# Designing a nanobody against UPF0310 protein SNE_A15580

The target is the bacterial UPF0310 protein SNE_A15580: MRYWLGVVSKEHVQKGMEGGFAQVCHGKKGPLMKMVTGDGFVYYSPRVSLFGKDLCKCFTAIGTIKTGKVYQVEMTPDFHPYRIDIDYFPSQDVPIADLMDQLELTQHKSWGMQLRRGLIEICPEDFSTISKAMQL

The starting nanobody, numbered sequentially along its chain, is: EVQLVESGGGLVQPGGSLRLSCAASDYIFRDFAIGWYRQAPGKGREFVAAIYPDGSTKYADSVKGRFTISRDNSKNTVYLQMNSLRAEDTAVYYCAADTESDTEPLYWGQGTQVTVSS

Here is the predicted structure of the unmutated complex.
């Protein structure tokens, strides 16, 4: 079982939660192809919206990969992103600052640089820590 | 090494048009959203427009219907077509590269001056 951290704006997280899906890295297929049914999935949002000034810096959604099936949709005639379906848990947003001393992810000097990948794998212990914080 | 290069600024009369260009390195053009900010004298830097690698766009309310952002994948270039220019559009325009995975744009151009004056 693997655990995934997707990094998108809160605005995009909200759309994914409403639709029951995840879309990362501007809709690319490759990042999603590694995920399988039952894998853990959590979103982190640095900002409320891309190119916006309002910071978020929270974990903003959490769940599990539902089917593991990557599929393509047409959002506009010129934009056909790839998605994967998520069973989202009811959760509360948690500032990453509240977990800074508890996560292995945040112990690395360059952890902010790691997040710029848009999707990274995290250890089971970090997923458990984040999950507990978000469901309390 | 220079990652973003703006061009196309200049002096234009009210009601006129101007087209700005932002040439990006290959990896920036491929993986980053590219947009424009502007800074008028005595004001902070404000968002103008952005285009994502997927072609989707975002505009500030103050420029909607007058400005159009576009991208040319063959030239790794983003364009800002500015129509119906007004005096309040006078500013230094900066190209910026941004990703949802950070708290602010990562790369900035040097800026190009746009002056709208009769």
């Amino acid at each position: 079982m693997r655990y995934w951290l997707g990094v998108v704006s809160k605005e995009h997280v909200q759309k994914g939660m409403e639709g029951g899906f995840a879309q990362v890295c501007h809709g690319k297929k490759g990042p999603l192809m590694k995920m399988v049914t039952g894998d853990g999935f959590v979103y982190y949002s640095p900002r409320v919206s891309l190119f916006g000034k309002d910071l978020c810096k929270c974990f903003t959604a959490i769940g599990t990969i539902k089917t593991g099936k990557v599929y393509q949709v047409e959002m506009t005639p010129d934009f056909h992103p790839y998605r994967i379906d998520i069973d989202y848990f009811p959760s509360q947003d948690v500032p990453i600052a509240d977990l800074m001393d508890q996560l292995e992810l945040t112990q690395h000097k360059s952890w902010g640089m790691q997040l710029r990948r848009g999707l990274i794998e995290i250890c089971p212990e970090d997923f458990s820590t984040i999950s507990k914080a978000m469901q309390l | 090494e220079v990652q973003l290069v703006e061009s196309g600024g200049g002096l234009v009369q009210p009601g006129g048009s101007l087209r700005l260009s932002c040439a990006a390195s290959d990896y920036i053009f491929r993986d980053f959203a590219i947009g424009w900010y502007r800074q008028a004298p005595g004001k902070g830097r404000e968002f103008v427009a952005a285009i994502y690698p997927d072609g989707s766009t975002k505009y500030a309310d103050s420029v909607k219907g007058r400005f159009t952002i576009s991208r040319d994948n063959s030239k790794n270039t983003v364009y800002l077509q500015m129509n119906s220019l007004r005096a309040e559009d006078t500013a230094v325009y900066y190209c910026a590269a941004d990703t949802e995975s950070d708290t602010e744009p990562l790369y900035w151009g040097q800026g190009t001056q746009v002056t709208v004056s009769s």

All structures and effects on binding described here are computed predictions, not measurements.

## CDR2 and the target's loops

With D54F in place, predicted binding is about the same as for the starting design, which remains the running best. The binder's Asp54 rests against Phe79 in a target loop, and the new phenylalanine does likewise. Although the binder's Asp31 also gains contact with target His26, pairing aromatic rings here brings no evident advantage.

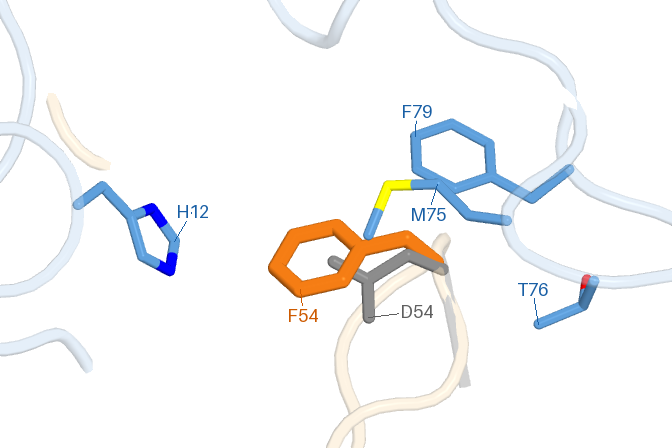
D54F is shown near target Met75, Thr76 and Phe79, with the old side chain in gray, the new one in orange and target residues in blue. Dashes in these pictures mark polar contacts in a single prediction; only those that persist from model to model count as bonds in the text.

For this binder, Y52W is predicted to hinder binding severely, and the mutation is dropped. The binder's Tyr52 lies against target Leu50, whereas the tryptophan variant cannot be placed reliably on the target. The larger indole ring may not fit, but there are no dependable new contacts to confirm this.

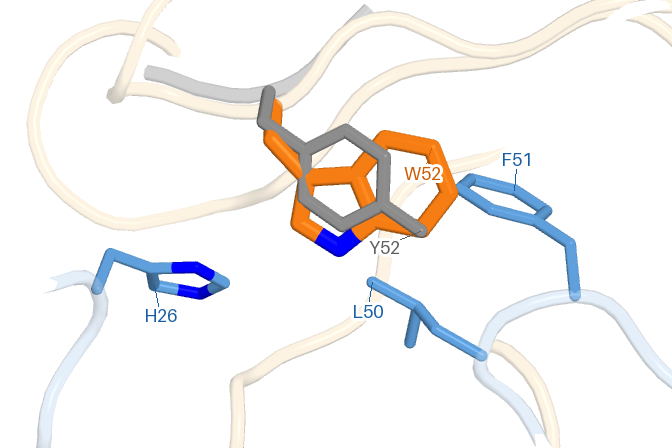
Y52W is overlaid on the earlier design's pose, beside target His26, Leu50 and Phe51.

The next variant carries P53L, and the computed verdict is that it stabilizes binding, making it the running best. The binder's Pro53 has no steady partner, while leucine reaches target Phe79. Covering an aromatic ring with a nonpolar side chain plausibly explains the gain, though removing proline may also relax the loop. Elsewhere, binder Asp31 gains contact with target His26. The variant absorbs some apparent costs: binder Arg30 approaches the similarly charged target Lys28, and binder Lys58 loses its hydrogen bond to the backbone of target Leu50.

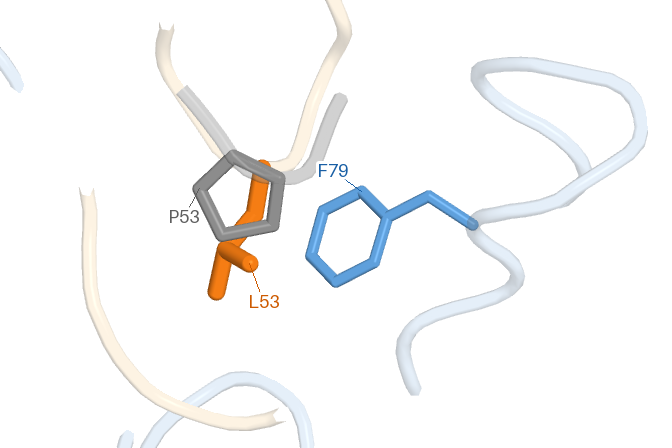
P53L is shown with target Phe79.

## Around target Arg47, Leu50 and Phe51

Against the target, the variant combining D98Y and T99F is predicted to perform far worse than the running best. In the binder's CDR3, Asp98 forms a salt bridge with target Arg47, sits against Leu50 and Phe51, and hydrogen-bonds to the Phe51 backbone. Its neighbour Thr99 hydrogen-bonds to target His26 and makes a backbone hydrogen bond with target Arg47. With aromatic rings at both positions, no trustworthy bound structure emerges. Lost polar bonds and added bulk are both plausible causes, and neither mutation is kept.

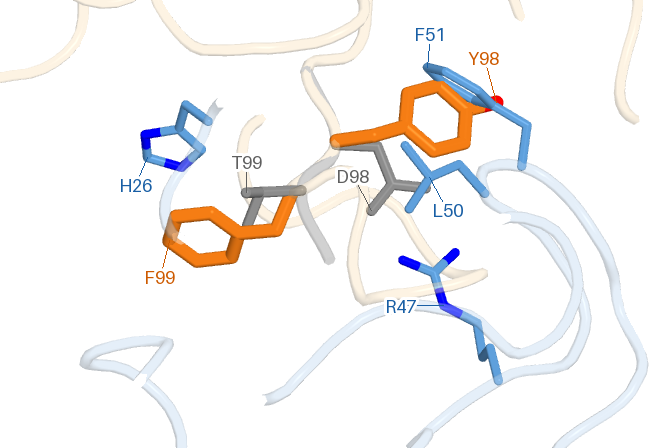
D98Y and T99F are overlaid on the earlier design's pose, with target His26, Arg47, Leu50 and Phe51.

Carrying D98T alone, the binder is expected to attach much less firmly, so Asp98 stays. Again the complex has no convincing arrangement. Threonine is small, which makes bulk a poor explanation and points toward the loss of the carboxylate that pairs with target Arg47.

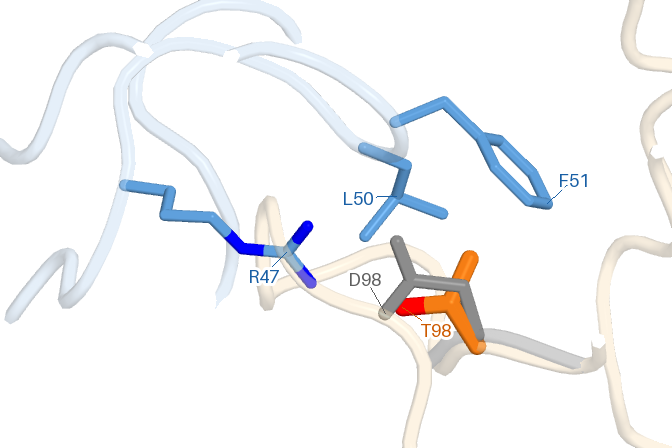
D98T is overlaid on the earlier design's pose, near target Arg47, Leu50 and Phe51.

The G35V substitution sharply reduces predicted affinity and is set aside. Gly35, in the binder's CDR1, only grazes target Phe51, and the valine variant finds no well-defined binding position. That target ring is already surrounded by binder Ala33, Tyr37, Phe47 and Ala50, so glycine's lack of a side chain may provide room that the ring needs.

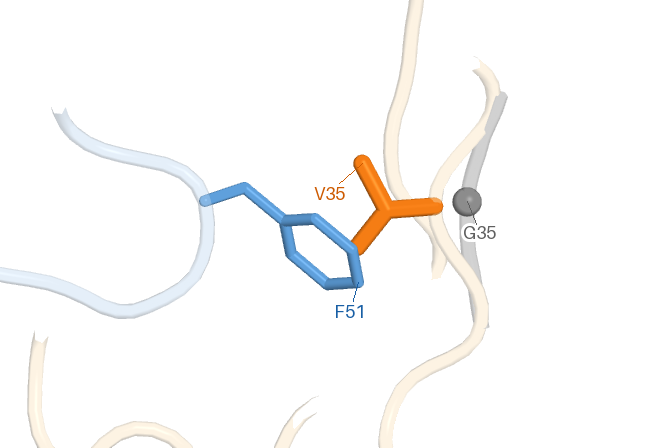
G35V is overlaid on the earlier design's pose, next to target Phe51.

## CDR3 and its polar partners

With S101E and T103E in place, modelled binding is stronger, and this variant becomes the running best. Binder Ser101 touches target Arg116; glutamate keeps that contact and extends to target Val7 and Gly118. At binder position 103, glutamate preserves threonine's contact with target Leu55 and adds a salt bridge to target Lys57. Long acidic side chains seem suited to this positively charged surface, although the gain cannot be assigned to either mutation alone.

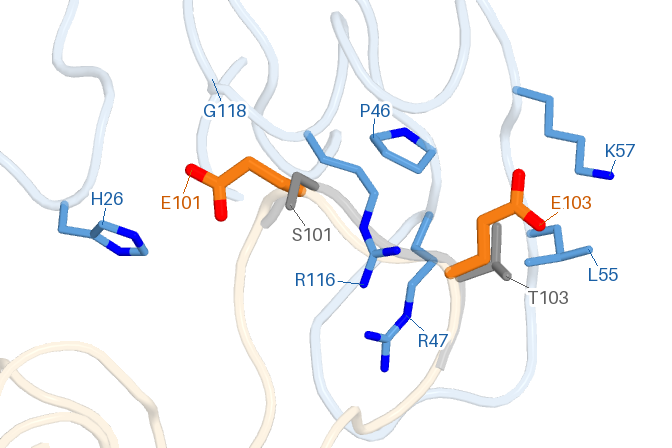
S101E and T103E are shown among target residues including Leu55, Lys57, Arg116 and Gly118.

For this binder, E100D is predicted to hinder binding greatly, and the running best is unchanged. Binder Glu100 fits against target Val8, His12 and Leu50, and hydrogen-bonds to His12 and to both the side chain and backbone of Ser9. The aspartate variant yields no reliable complex. Aspartate keeps the charge but is one methylene shorter, so with the loop in its present form it may struggle to reach these partners.

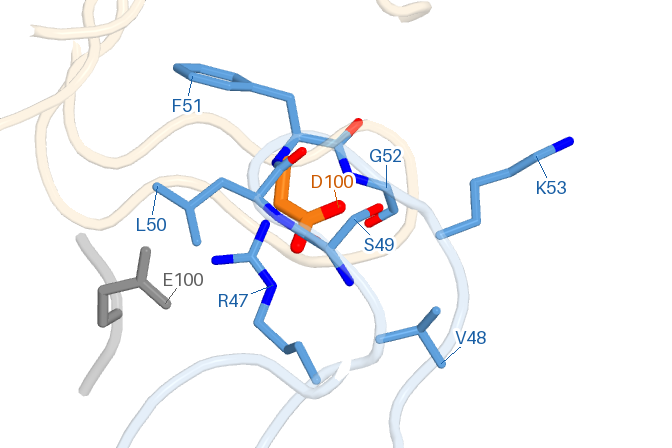
E100D is overlaid on the earlier design's pose, with the target segment from Arg47 to Lys53.

The next mutation is T99K, and the computed verdict is stabilizing, so it joins the running best. Binder Thr99 hydrogen-bonds to target His26. Lysine instead lies against that ring and restores the backbone hydrogen bond to target Arg47 seen in earlier designs, while binder Glu101 takes up hydrogen bonding to His26. This rearrangement apparently outweighs the cost of bringing a positive charge near target Arg116.

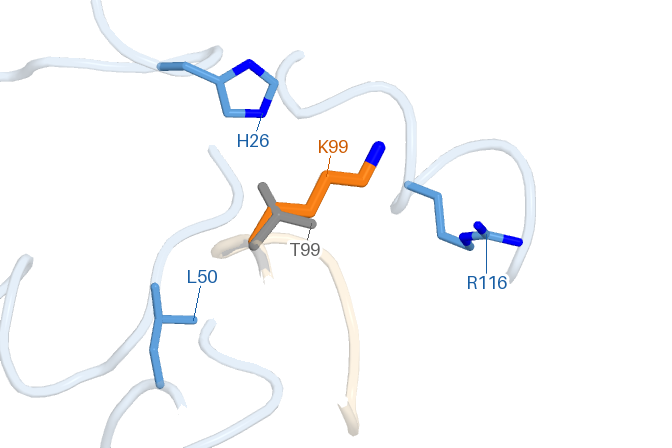
T99K is shown with target His26, Leu50 and Arg116.

Against the target, the variant with D98N and E103D is predicted to perform far worse than the running best and is discarded. Binder Asn98 still touches target Leu50 and Phe51, but offers Arg47 a hydrogen bond in place of a salt bridge. Binder Asp103 leaves target Leu55 and Lys57 to pair with Arg116. Binder Lys99 loses its backbone bond to target Arg47, while binder Tyr52 gains contacts with target Glu11 and His12. Neutralizing position 98 is a reasonable suspect, but its effect is not isolated here.

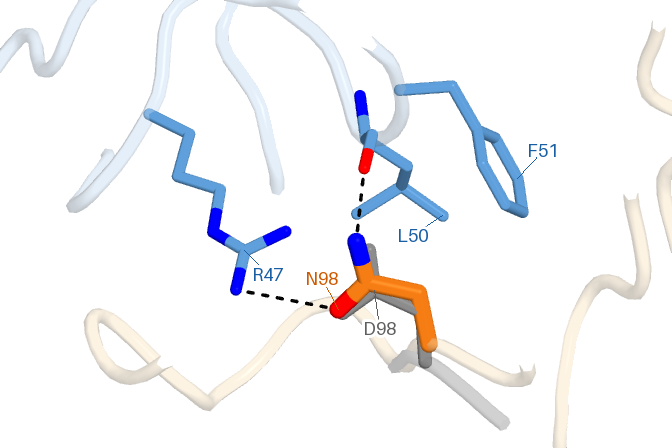
D98N is shown with target Arg47, Leu50 and Phe51.

Carrying E100D, now alongside Lys99, the binder is expected to attach more firmly, and this variant becomes the running best. Binder Asp100 gives up glutamate's contact with target Leu50, keeps those with Val8, Ser9 and His12, and makes a hydrogen bond to His12 that Glu100 lacks in this background. Binder Tyr52 also settles against target Glu11 and His12, hydrogen-bonding to Glu11.

The only sequence difference from the earlier E100D variant is T99K. Lysine may position the loop so that the shorter acid can reach its partners. A mutation's predicted effect can therefore reverse when its neighbour changes.

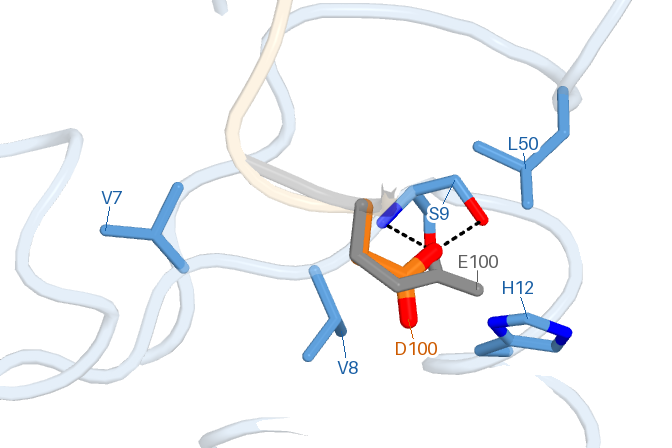
E100D is shown with target Val7, Val8, Ser9, His12 and Leu50.

The D98Y substitution, this time on its own, greatly reduces predicted affinity and is not kept. Binder Tyr98 lies against target Arg47, Leu50 and Phe51, but the salt bridge is gone, and its hydrogen bond goes to the backbone of Leu50 instead of Phe51. Binder Tyr52 and Lys58 lose their own bonds to that Leu50 backbone. Aromatic packing appears to be a poor replacement for the charge pair.

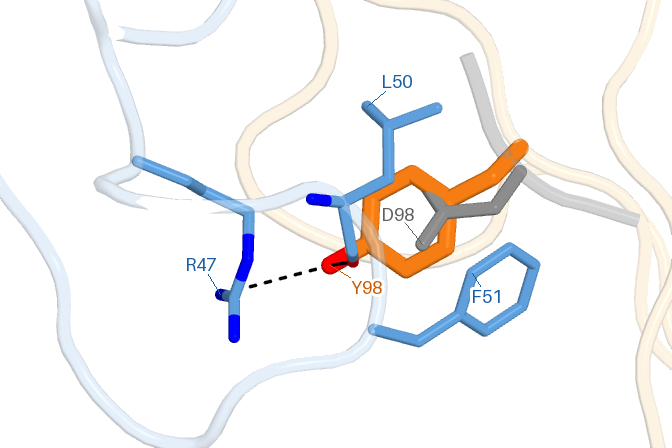
D98Y is shown with target Arg47, Leu50 and Phe51.

For this binder, D98E together with D100W is predicted to hinder binding severely, so both aspartates stay. No credible bound arrangement is found. Binder Glu98 retains the charge facing target Arg47 but lengthens the side chain, while Trp100 puts a large ring where a small acid bonds to target Ser9 and His12. Either could be responsible, leaving open whether glutamate alone is tolerated at position 98.

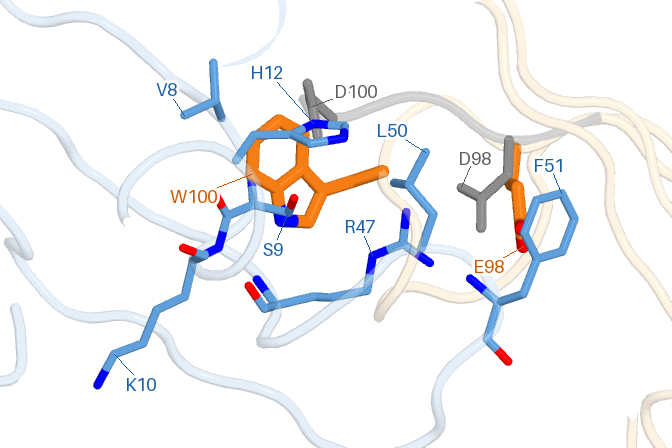
D98E and D100W are overlaid on the earlier design's pose, near target Ser9, His12, Arg47 and Phe51.

## Around target His12 and His26

The next variant pairs Y52N with E101D, and the computed verdict is strongly destabilizing, so neither is carried forward. Binder Asn52 only brushes target His12 and Leu50, losing tyrosine's packing and its hydrogen bonds to target Glu11 and the Leu50 backbone. Binder Asp101 still meets target Val7, Arg116 and Gly118 but no longer reaches His26, which also loses contact with binder Asp31. New packing of binder Asp100 on target Ser9, and of binder Asp102 on target Arg116, evidently does not compensate. Either shortened side chain could account for the loss.

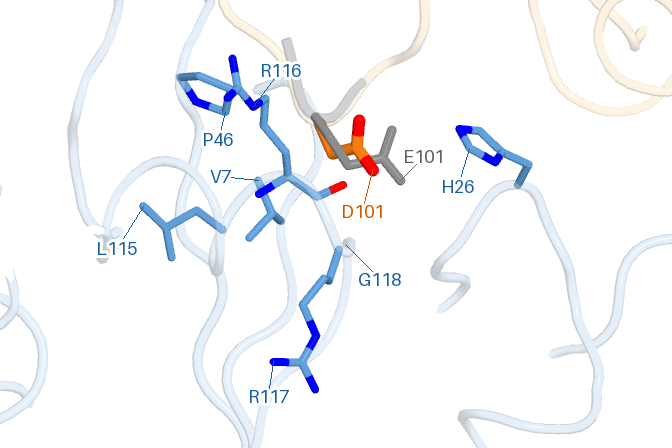
E101D is shown among target residues including Val7, His26, Arg116 and Gly118.

Against the target, the Y52F variant is predicted to perform on par with the running best, which keeps its tyrosine. Binder Phe52 rests against target Leu50 and Phe51, giving up tyrosine's hydrogen bonds and its contacts with target Glu11 and His12. Read alongside the tryptophan and asparagine variants, this suggests that a ring of suitable size matters more than the hydroxyl.

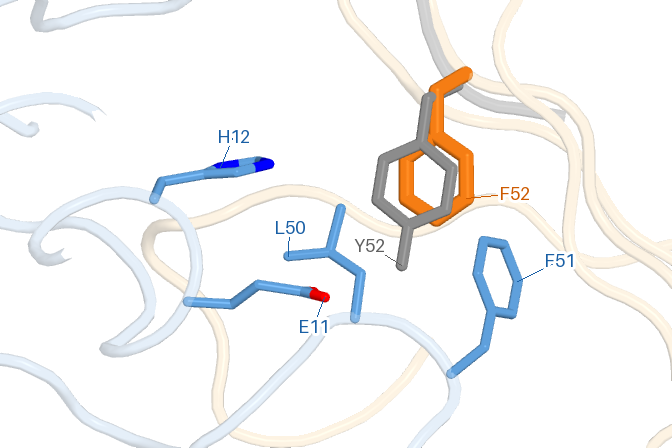
Y52F is shown with target Glu11, His12, Leu50 and Phe51.

Carrying A33F, the binder is expected to attach much less firmly, and the mutation is dropped. Binder Ala33 touches only target Phe51, whereas phenylalanine also reaches His12, His26 and Leu50. However, binder Asp31 loses its contact with target His26, binder Glu101 loses its hydrogen bond to the same residue, and binder Tyr52 loses its bond to the target's Leu50 backbone. The ring seems to win its contacts by displacing useful neighbours.

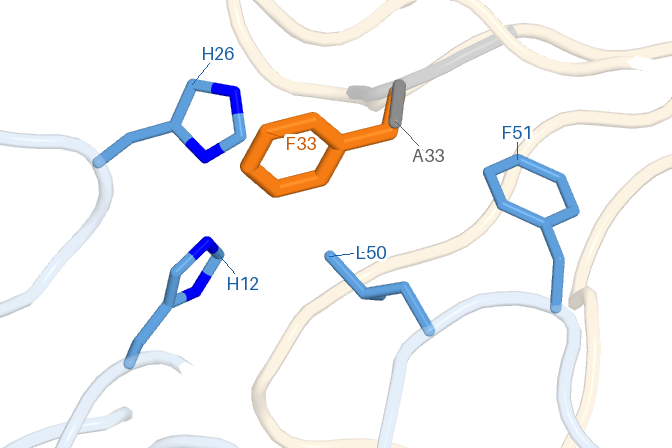
A33F is shown with target His12, His26, Leu50 and Phe51.

## The interface as a whole

The best design overall carries P53L, T99K, E100D, S101E and T103E. It is predicted to bind far better than the starting nanobody, and its interface is modelled with confidence.

Its sequence is: EVQLVESGGGLVQPGGSLRLSCAASDYIFRDFAIGWYRQAPGKGREFVAAIYLDGSTKYADSVKGRFTISRDNSKNTVYLQMNSLRAEDTAVYYCAADKDEDEEPLYWGQGTQVTVSS

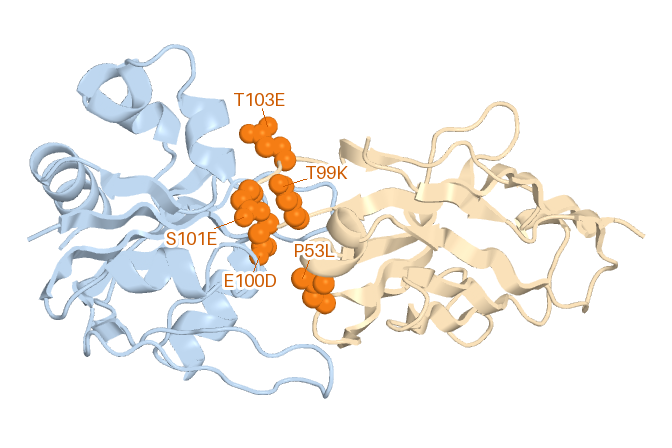
The whole complex is shown with the target in pale blue, the binder in pale orange and the side chains that differ from the start as orange spheres.

The predictions favor a binder that cradles target Leu50 and Phe51 and pairs with nearby Arg47. On the binder, that means aspartate at 98, small residues at 33 and 35, and tyrosine or phenylalanine at 52, with framework Tyr37 and Phe47 lining the site. Leucine at binder position 53 adds a nonpolar contact with target Phe79.

Along CDR3, the predictions favor lysine at 99 against target His26 and an acid at 100 facing target Ser9 and His12, with aspartate preferred only once Lys99 is present. Glutamates at binder positions 101 and 103 are favored as a pair, reaching toward target Arg116 and Lys57. The changes to avoid, by these predictions, are removing the binder's charge at 98, adding bulk at 33 or 35, and enlarging the ring at 52.